A binder for this site on a bacterial mRNA interferase had to reconcile two kinds of chemistry. Strands displayed leucine and isoleucine side chains, while neighboring loops offered serine, asparagine and glutamine. Covering a greasy surface is generally favorable, but any polar group buried along with it needs a new partner to replace water.

The target sequence was: MKIGDVYLVEIPTDGGHEQAGLRPALIVQSEEKINELPTVLIVPLTSKTKATIFPFTFLIEPNQSNNLSSSSVALVFQLRAIDKRRLKHKIGKLEKRMILHMKQILKEIMELNTK

The starting nanobody sequence was: EVKLVESGGGLVQPGGSLRLSCAASGFDFSGSFMGWYRQTPGKQRDLVADIKPNGKTYYGDSVKGRFTISRDNTKNTVYLQMNSLKPEDTAVYYCARIARRGGMYRIYWGQGTQVTVSS

The predicted pose of the binder on its target:
Amino acid sequence: MKIGDVYLVEIPTDGGHEQAGLRPALIVQSEEKINELPTVLIVPLTSKTKATIFPFTFLIEPNQSNNLSSSSVALVFQLRAIDKRRLKHKIGKLEKRMILHMKQILKEIMELNTK
Amino acid sequence: EVKLVESGGGLVQPGGSLRLSCAASGFDFSGSFMGWYRQTPGKQRDLVADIKPNGKTYYGDSVKGRFTISRDNTKNTVYLQMNSLKPEDTAVYYCARIARRGGMYRIYWGQGTQVTVSS
Repeated sequence: MKIGDVYLVEIPTDGGHEQAGLRPALIVQSEEKINELPTVLIVPLTSKTKATIFPFTFLIEPNQSNNLSSSSVALVFQLRAIDKRRLKHKIGKLEKRMILHMKQILKEIMELNTK
Repeated sequence: EVKLVESGGGLVQPGGSLRLSCAASGFDFSGSFMGWYRQTPGKQRDLVADIKPNGKTYYGDSVKGRFTISRDNTKNTVYLQMNSLKPEDTAVYYCARIARRGGMYRIYWGQGTQVTVSS
């Protein structure tokens, strides 16, 4: 499990509005000591492409690397930790350019840009 | 009712070949994403290969160049040709249908077939 891997994640639903199932997410956790942690940091993906109206998002078009089924938006501002047991299946990986783009957005959110 | 029945697993020497088959029924096979996953004890199921309705394929890095996924829509069957097998390819191999509904994914699994690569 490496940064930029695309996983299907089990998403519990409470209100019954969405069907229980699996949603794609991006791994943003360093592989160093990841086996010693009970959780993993992820960025959720949505197929609602109008989500690009929000800051700290980016569009991902399906390709042979990421293996997504449709155009998706990475919701970087929704960065979260999840229980590793909710990570079900790797389906692909982002290409290197998209991983770097995601890291730049994370730096902006965390104010880690330095001269 | 979705049914996926794998066959073709077994014991093989390093450098050998196997062909896995998955007979499918109970859904629109020709319009479906189909794939092969594998699992070793204590690890998650990993994507080995998939094939889309339009025939485009994806391969995991560890199998690219050695494995070939294909489908026969007239027989509702998906295949995995595994060449140049290595001990690290030892796993239970699962046929999978990946269904999408409203931005959600659901994976339907076969029962799996064991592939063992050892001398």

All structures and binding effects described here were computed, and none was measured. Residues are numbered sequentially along each chain, without an antibody numbering scheme. Every swap was in the binder, and each design was built on and compared with the working design, the best one up to that point.

The first design combined K52L and K56V in CDR2, the second of the three binding loops, and was predicted to diminish binding sharply. Binder K52 had hydrogen-bonded to target N67, while K56 only grazed target Q64. Leucine's side chain cannot supply that bond, which may explain the loss, but the new complex could not be modelled reliably.

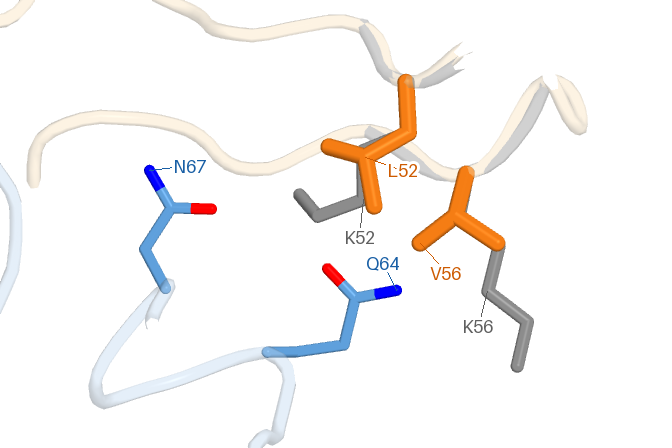
K52L and K56V are overlaid on the earlier pose near target Q64 and N67, with old side chains gray, new ones orange and target residues blue. Throughout, dashed lines are the polar contacts of just the one model drawn; the text goes by what most predictions agree on, which may be fewer bonds.

The next design, K56R with Y58R in CDR2, was far inferior by the score. The ring of binder Y58 had rested against target N67 and G92, whereas position 56 had contributed little contact. A flexible, charged arginine was probably a poor substitute for that ring, although the variant's placement was too uncertain to confirm this.

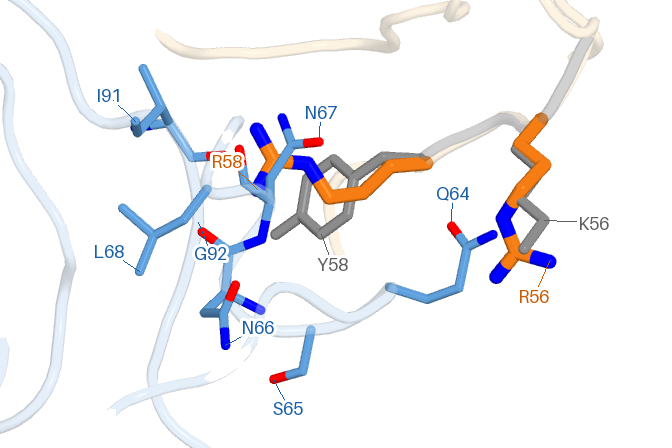
Y58R and K56R are overlaid on the earlier pose beside target Q64, N67, I91 and G92.

K56N in CDR2 and R100Y in CDR3 together were predicted to boost binding greatly. Binder R100 had lain against target S69; tyrosine kept that contact and extended it to target S70, adding a hydrogen bond there. N56 had no stable partner. Elsewhere, binder R106 gained a bond to the backbone of target Q19, and F33 eased away from target S69. The contacts pointed to the tyrosine, though neither swap was tested alone. Both entered the working design.

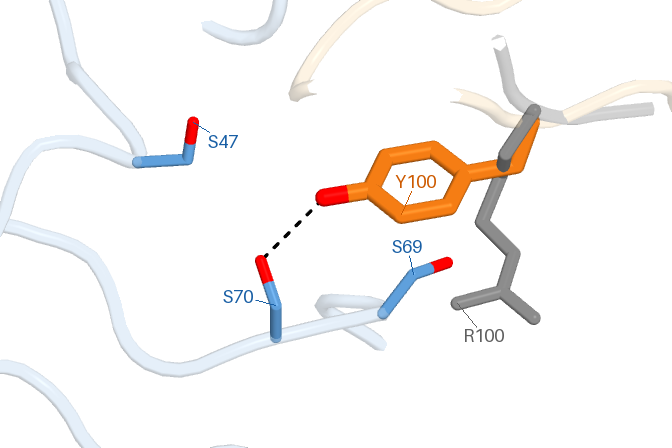
R100Y is shown with target S47, S69 and S70.

For S32D in CDR1 and Y100H in CDR3, the predicted effect was strongly negative. Histidine still met target S69 but lost the contact and bond with S70, and position 32 had no steady partner before or after. The whole binder also shifted, with framework L47 moving from target I91 to H89, so the cost may have spread beyond the swapped positions.

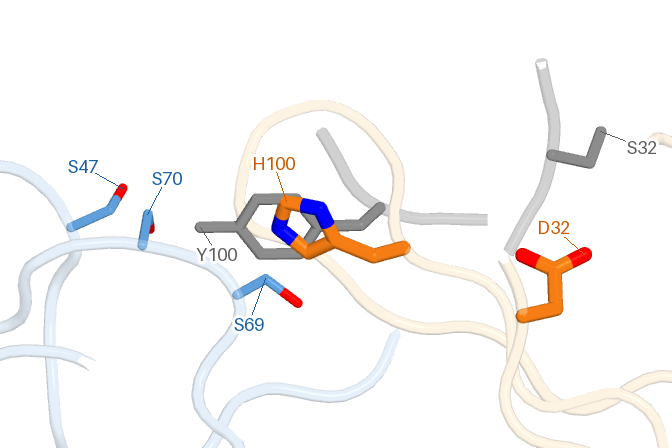
Y100H and S32D appear with target S47, S69 and S70.

With G103W and Y105H in CDR3, the nanobody was much less likely to bind, by the model. The backbone of G103 had bonded to target R23. Binder Y105 had nestled against target L8, P24 and S69, bonding to both the backbone and side chain of S69 and pairing backbones with target L22. No dependable placement emerged for the variant. Tryptophan may have crowded the loop, and histidine may have been too short to do tyrosine's work.

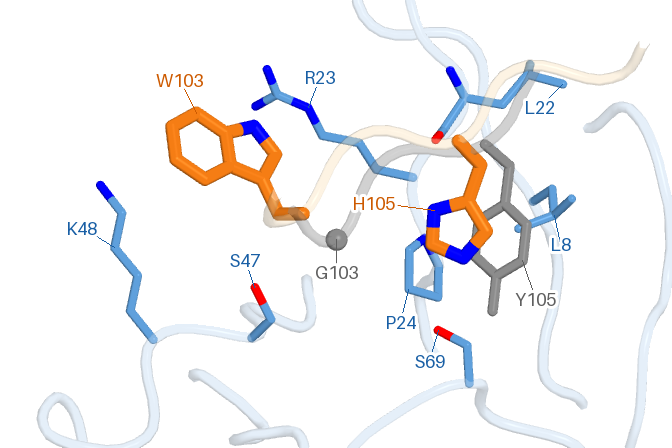
Y105H and G103W are drawn among target L8, L22, R23, P24 and S69.

A design carrying F33W in CDR1 and Y108I in CDR3 was inferior by the score. The larger ring at 33 merely brushed target N67 and S69, and isoleucine gave up Y108's faint contact with target Q19. Framework Q44 and R45 also lost their hold on target K88 and H89, respectively, so the added bulk apparently bought too little to offset the losses.

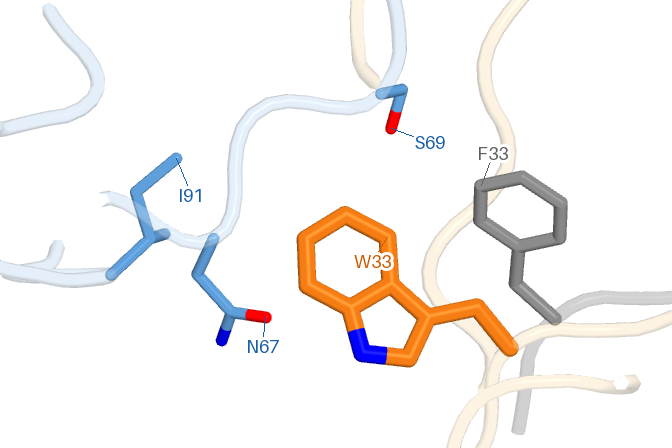
F33W is shown near target N67, S69 and I91.

Pairing F33T in CDR1 with Y100H in CDR3 was predicted to be helpful, and both swaps were carried forward. Threonine made no lasting contact where phenylalanine had skimmed target S69, and histidine again kept S69 while releasing S70. The one gain was a bond from the backbone of binder G102 to target S47. Since Y100H had fared badly alongside S32D, context seemed to matter. Perhaps a smaller residue at 33 let CDR3 settle differently, but the swapped residues' own contacts did not explain the improvement.

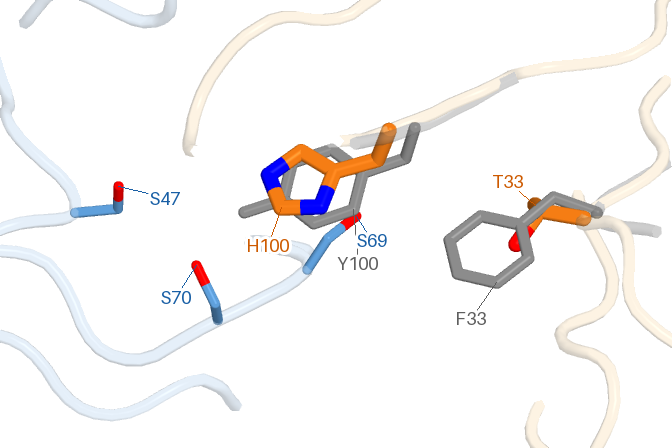
Y100H and F33T are displayed with target S47, S69 and S70.

M104E and I107S, both in CDR3, were predicted to be very harmful. Methionine had spanned target I11, G21 and R23, whereas glutamate reached only G21. Serine at 107 gained a hydrogen bond to target H89 but abandoned isoleucine's contact with target L22. New framework bonds appeared too, suggesting that extra polar contacts could not repay the loss of hydrophobic ones here.

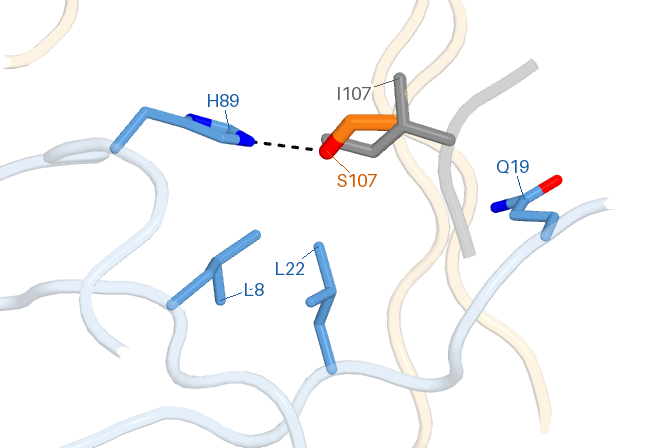
I107S is drawn beside target L8, Q19, L22 and H89.

Swapping the CDR3 neighbors I107N and Y108N gave a design far inferior by the score. Isoleucine had leaned on target L22 and H89, and tyrosine on target Q19, but neither asparagine held a steady contact. The bond from binder G102 to target S47 vanished as well. Small amides seemed unable to cover this surface as the larger, greasier side chains had.

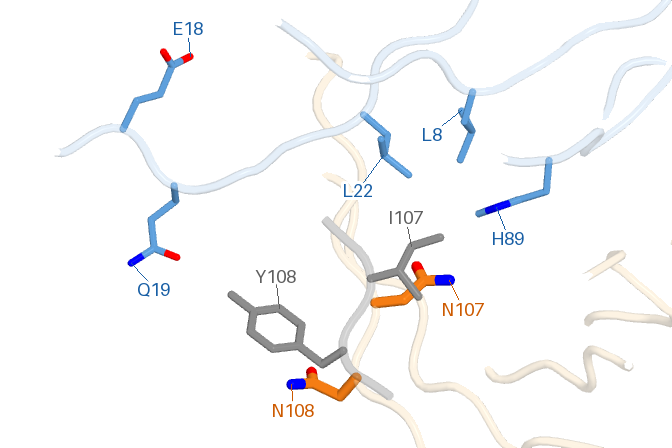
I107N and Y108N appear near target Q19, L22 and H89.

The predicted effect of D50L in CDR2 with G102L in CDR3 was negative. L50 touched target N67 and I91 but could not reproduce aspartate's hydrogen bond to N67, and binder K52 lost its bond to the same residue. Position 102 went from a backbone bond with target S47 to a glancing contact. Covering N67 while removing its polar partners was one plausible cost.

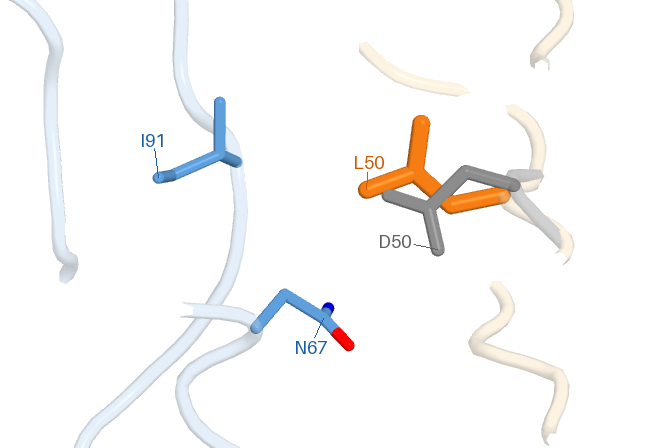
D50L is shown with target N67 and I91, with the old binder overlaid on the new pose.

H100R and M104L in CDR3 made the nanobody less likely to bind, by the model. Arginine kept the contact with target S69 and added a bond to S70, but branched leucine retained only target R23 of methionine's three partners. Binder G102 lost its bond to target S47, and Y105 no longer sat snugly on target S69. Either swap could have unsettled the loop.

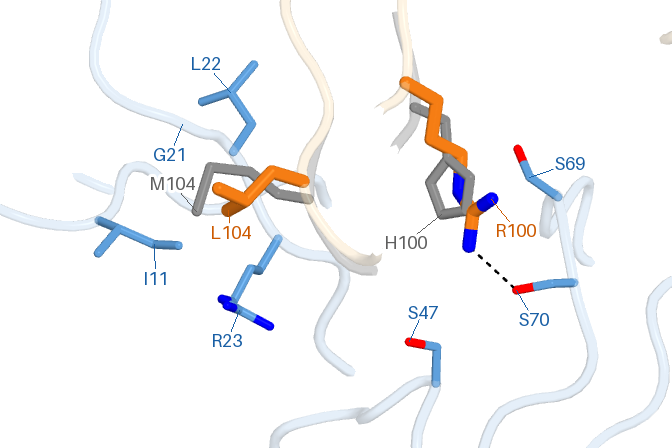
M104L and H100R are drawn with target I11, G21, R23, S69 and S70.

When M104L was combined with R106N in the same loop, the pair was predicted to be harmless but no improvement, and the working design stayed unchanged. Leucine reached target G21 and R23, missing I11, while asparagine traded arginine's contact with target Q19 for light touches on A20 and G21. Leucine therefore looked tolerable at 104, hinting that the preceding loss involved H100R or that particular combination.

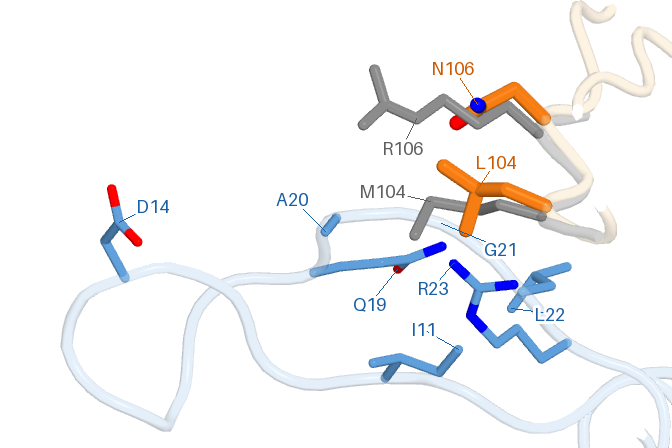
M104L and R106N appear alongside target I11, Q19, A20, G21 and R23.

The CDR3 swaps Y105N and R106Q were predicted to diminish binding severely. N105 preserved the backbone pairing with target L22 and still touched L8, but lost target P24 and every interaction with S69. Q106 added a hydrogen bond to target Q19. Because another amide had been tolerated at 106, the missing tyrosine was the likelier cause.

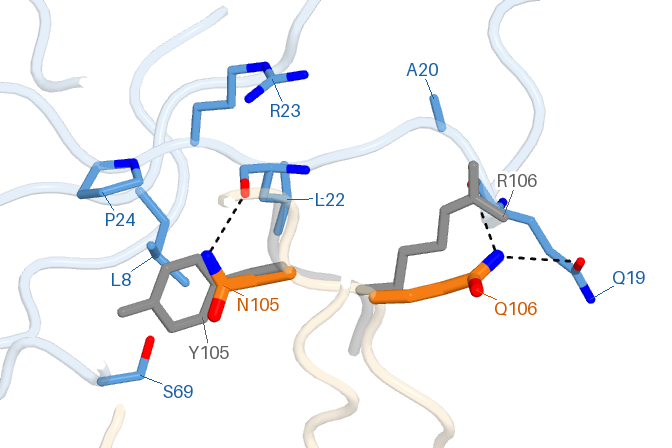
Y105N and R106Q are shown among target L8, Q19, L22, P24 and S69.

With H100W and Y105F in CDR3, the predicted effect was strongly negative. Both rings found more neighbors, with tryptophan adding target S47 and S70 and phenylalanine adding target I91. However, phenylalanine lacks tyrosine's hydroxyl, and both hydrogen bonds to target S69 disappeared. That suggested an important role for the hydroxyl, though the bulky tryptophan or the lost bond from binder G102 to target S47 could have shared the blame.

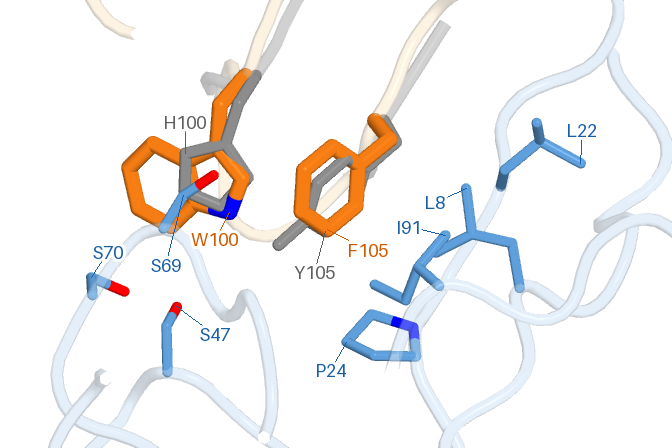
Y105F and H100W are displayed with target L8, L22, S47, S69, S70 and I91.

S32D in CDR1 and G102D in CDR3 produced a design superior by the score, which became the working design. The backbone at 102 kept its bond to target S47 and gained one to target R23, while position 32 still had no steady partner. Binder K52 added a bond to the backbone of target N67, and R106 came against target G21. Aspartate is less flexible than glycine and may have steadied the loop, but the two swaps' contributions were not separated.

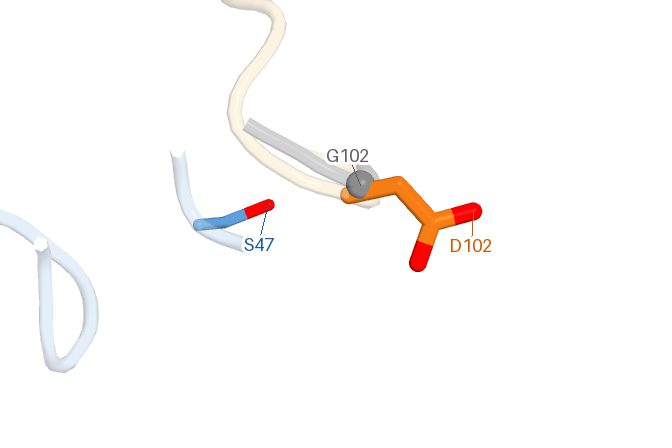
G102D is drawn next to target S47.

In CDR2, K52R with N56D was predicted to be harmful. Arginine retained lysine's bonds to target N67 and added others to target S69 and the backbone of L68. Position 56, previously without a steady partner, just reached target Q64. These contacts did not explain the decline, a reminder that more hydrogen bonds need not mean better predicted binding.

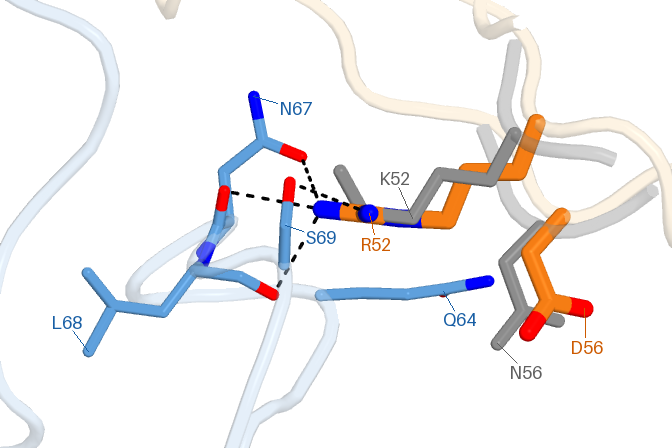
K52R and N56D appear with target Q64, N67, L68 and S69.

A design with Y58N in CDR2 and Y105S in CDR3 was far less likely to bind, by the model. N58 stayed against target N67 and bonded to the backbone of Q64, but let go of I91 and G92. S105 kept only its contact and backbone pairing with target L22, and binder D102 lost its bonds to target R23 and S47. The small side chains probably left uncovered much of what the two rings had buried.

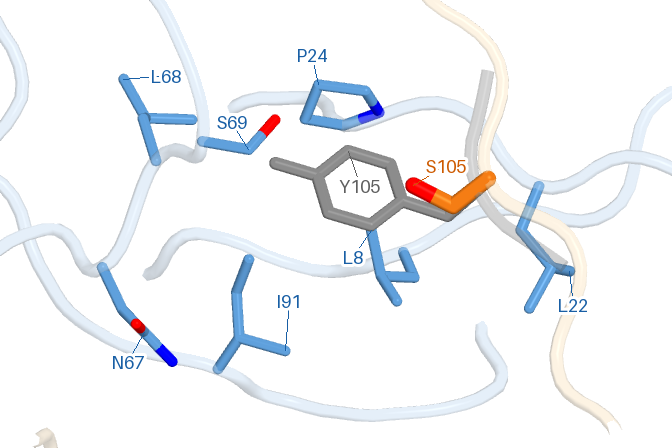
Y105S is shown among target L8, L22, P24 and S69.

R106Y and I107S in CDR3 were predicted to diminish binding greatly. Tyrosine stayed on target G21 but lacked arginine's bond to the backbone of target Q19. Serine once more bonded to target H89 and left L22, while framework Q44 and R45 lost their bonds to target L87 and H89. The result fit the inference that position 107 needed a hydrophobic side chain, although it was never changed alone.

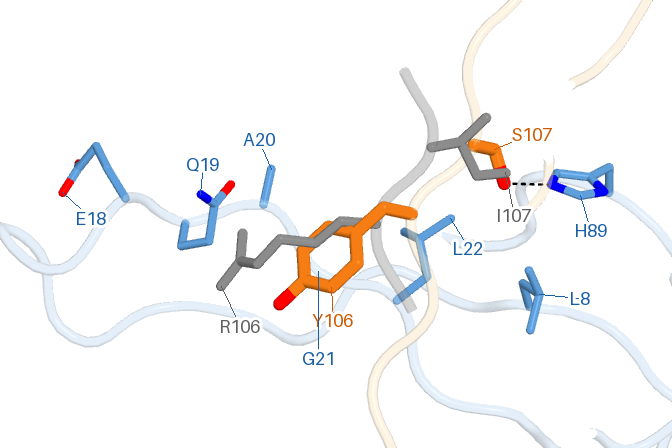
I107S and R106Y are drawn near target Q19, G21, L22 and H89.

The best design overall carried S32D, F33T, K56N, R100H and G102D relative to the start. It was far superior to the start by the score, and its interface was modelled with confidence.

Its sequence was: EVKLVESGGGLVQPGGSLRLSCAASGFDFSGDTMGWYRQTPGKQRDLVADIKPNGNTYYGDSVKGRFTISRDNTKNTVYLQMNSLKPEDTAVYYCARIAHRDGMYRIYWGQGTQVTVSS

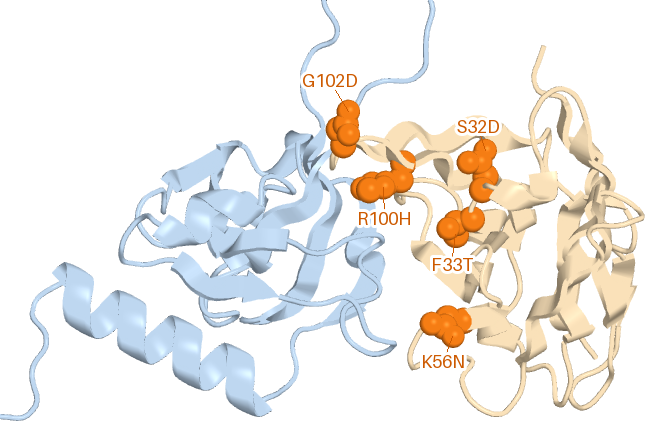
The whole final complex is shown with the target pale blue, the binder pale orange and the side chains that differ from the start as orange spheres.

Taken together, the predictions favored a binder whose CDR3 lay along target residues Q19 to P24. At its center was tyrosine at 105, with a ring to cover target L8, L22 and P24 and a hydroxyl to bond with target S69. Hydrophobic side chains were favored nearby, namely methionine or perhaps leucine at 104 and isoleucine at 107. Aspartate at 102 and glycine at 103 presented backbone groups to target R23 and S47, and histidine at 100 did well in company with threonine at 33. In CDR2, the favored arrangement was D50 and K52 as polar partners for target N67, with the ring of Y58 over target I91 and G92. Framework Y37, Q44, R45, L47 and W109 met the target around L87, H89 and I91 but were never varied.

Because swaps came in pairs, these preferences remained inferences. The predictions argued against replacing the tyrosines at 58 and 105, putting polar residues at 104 or 107, placing leucine at 50 or 52, and adding large hydrophobic side chains at 102 or 103. They favored keeping the target's greasy strand surface covered while its polar loops kept their hydrogen-bond partners.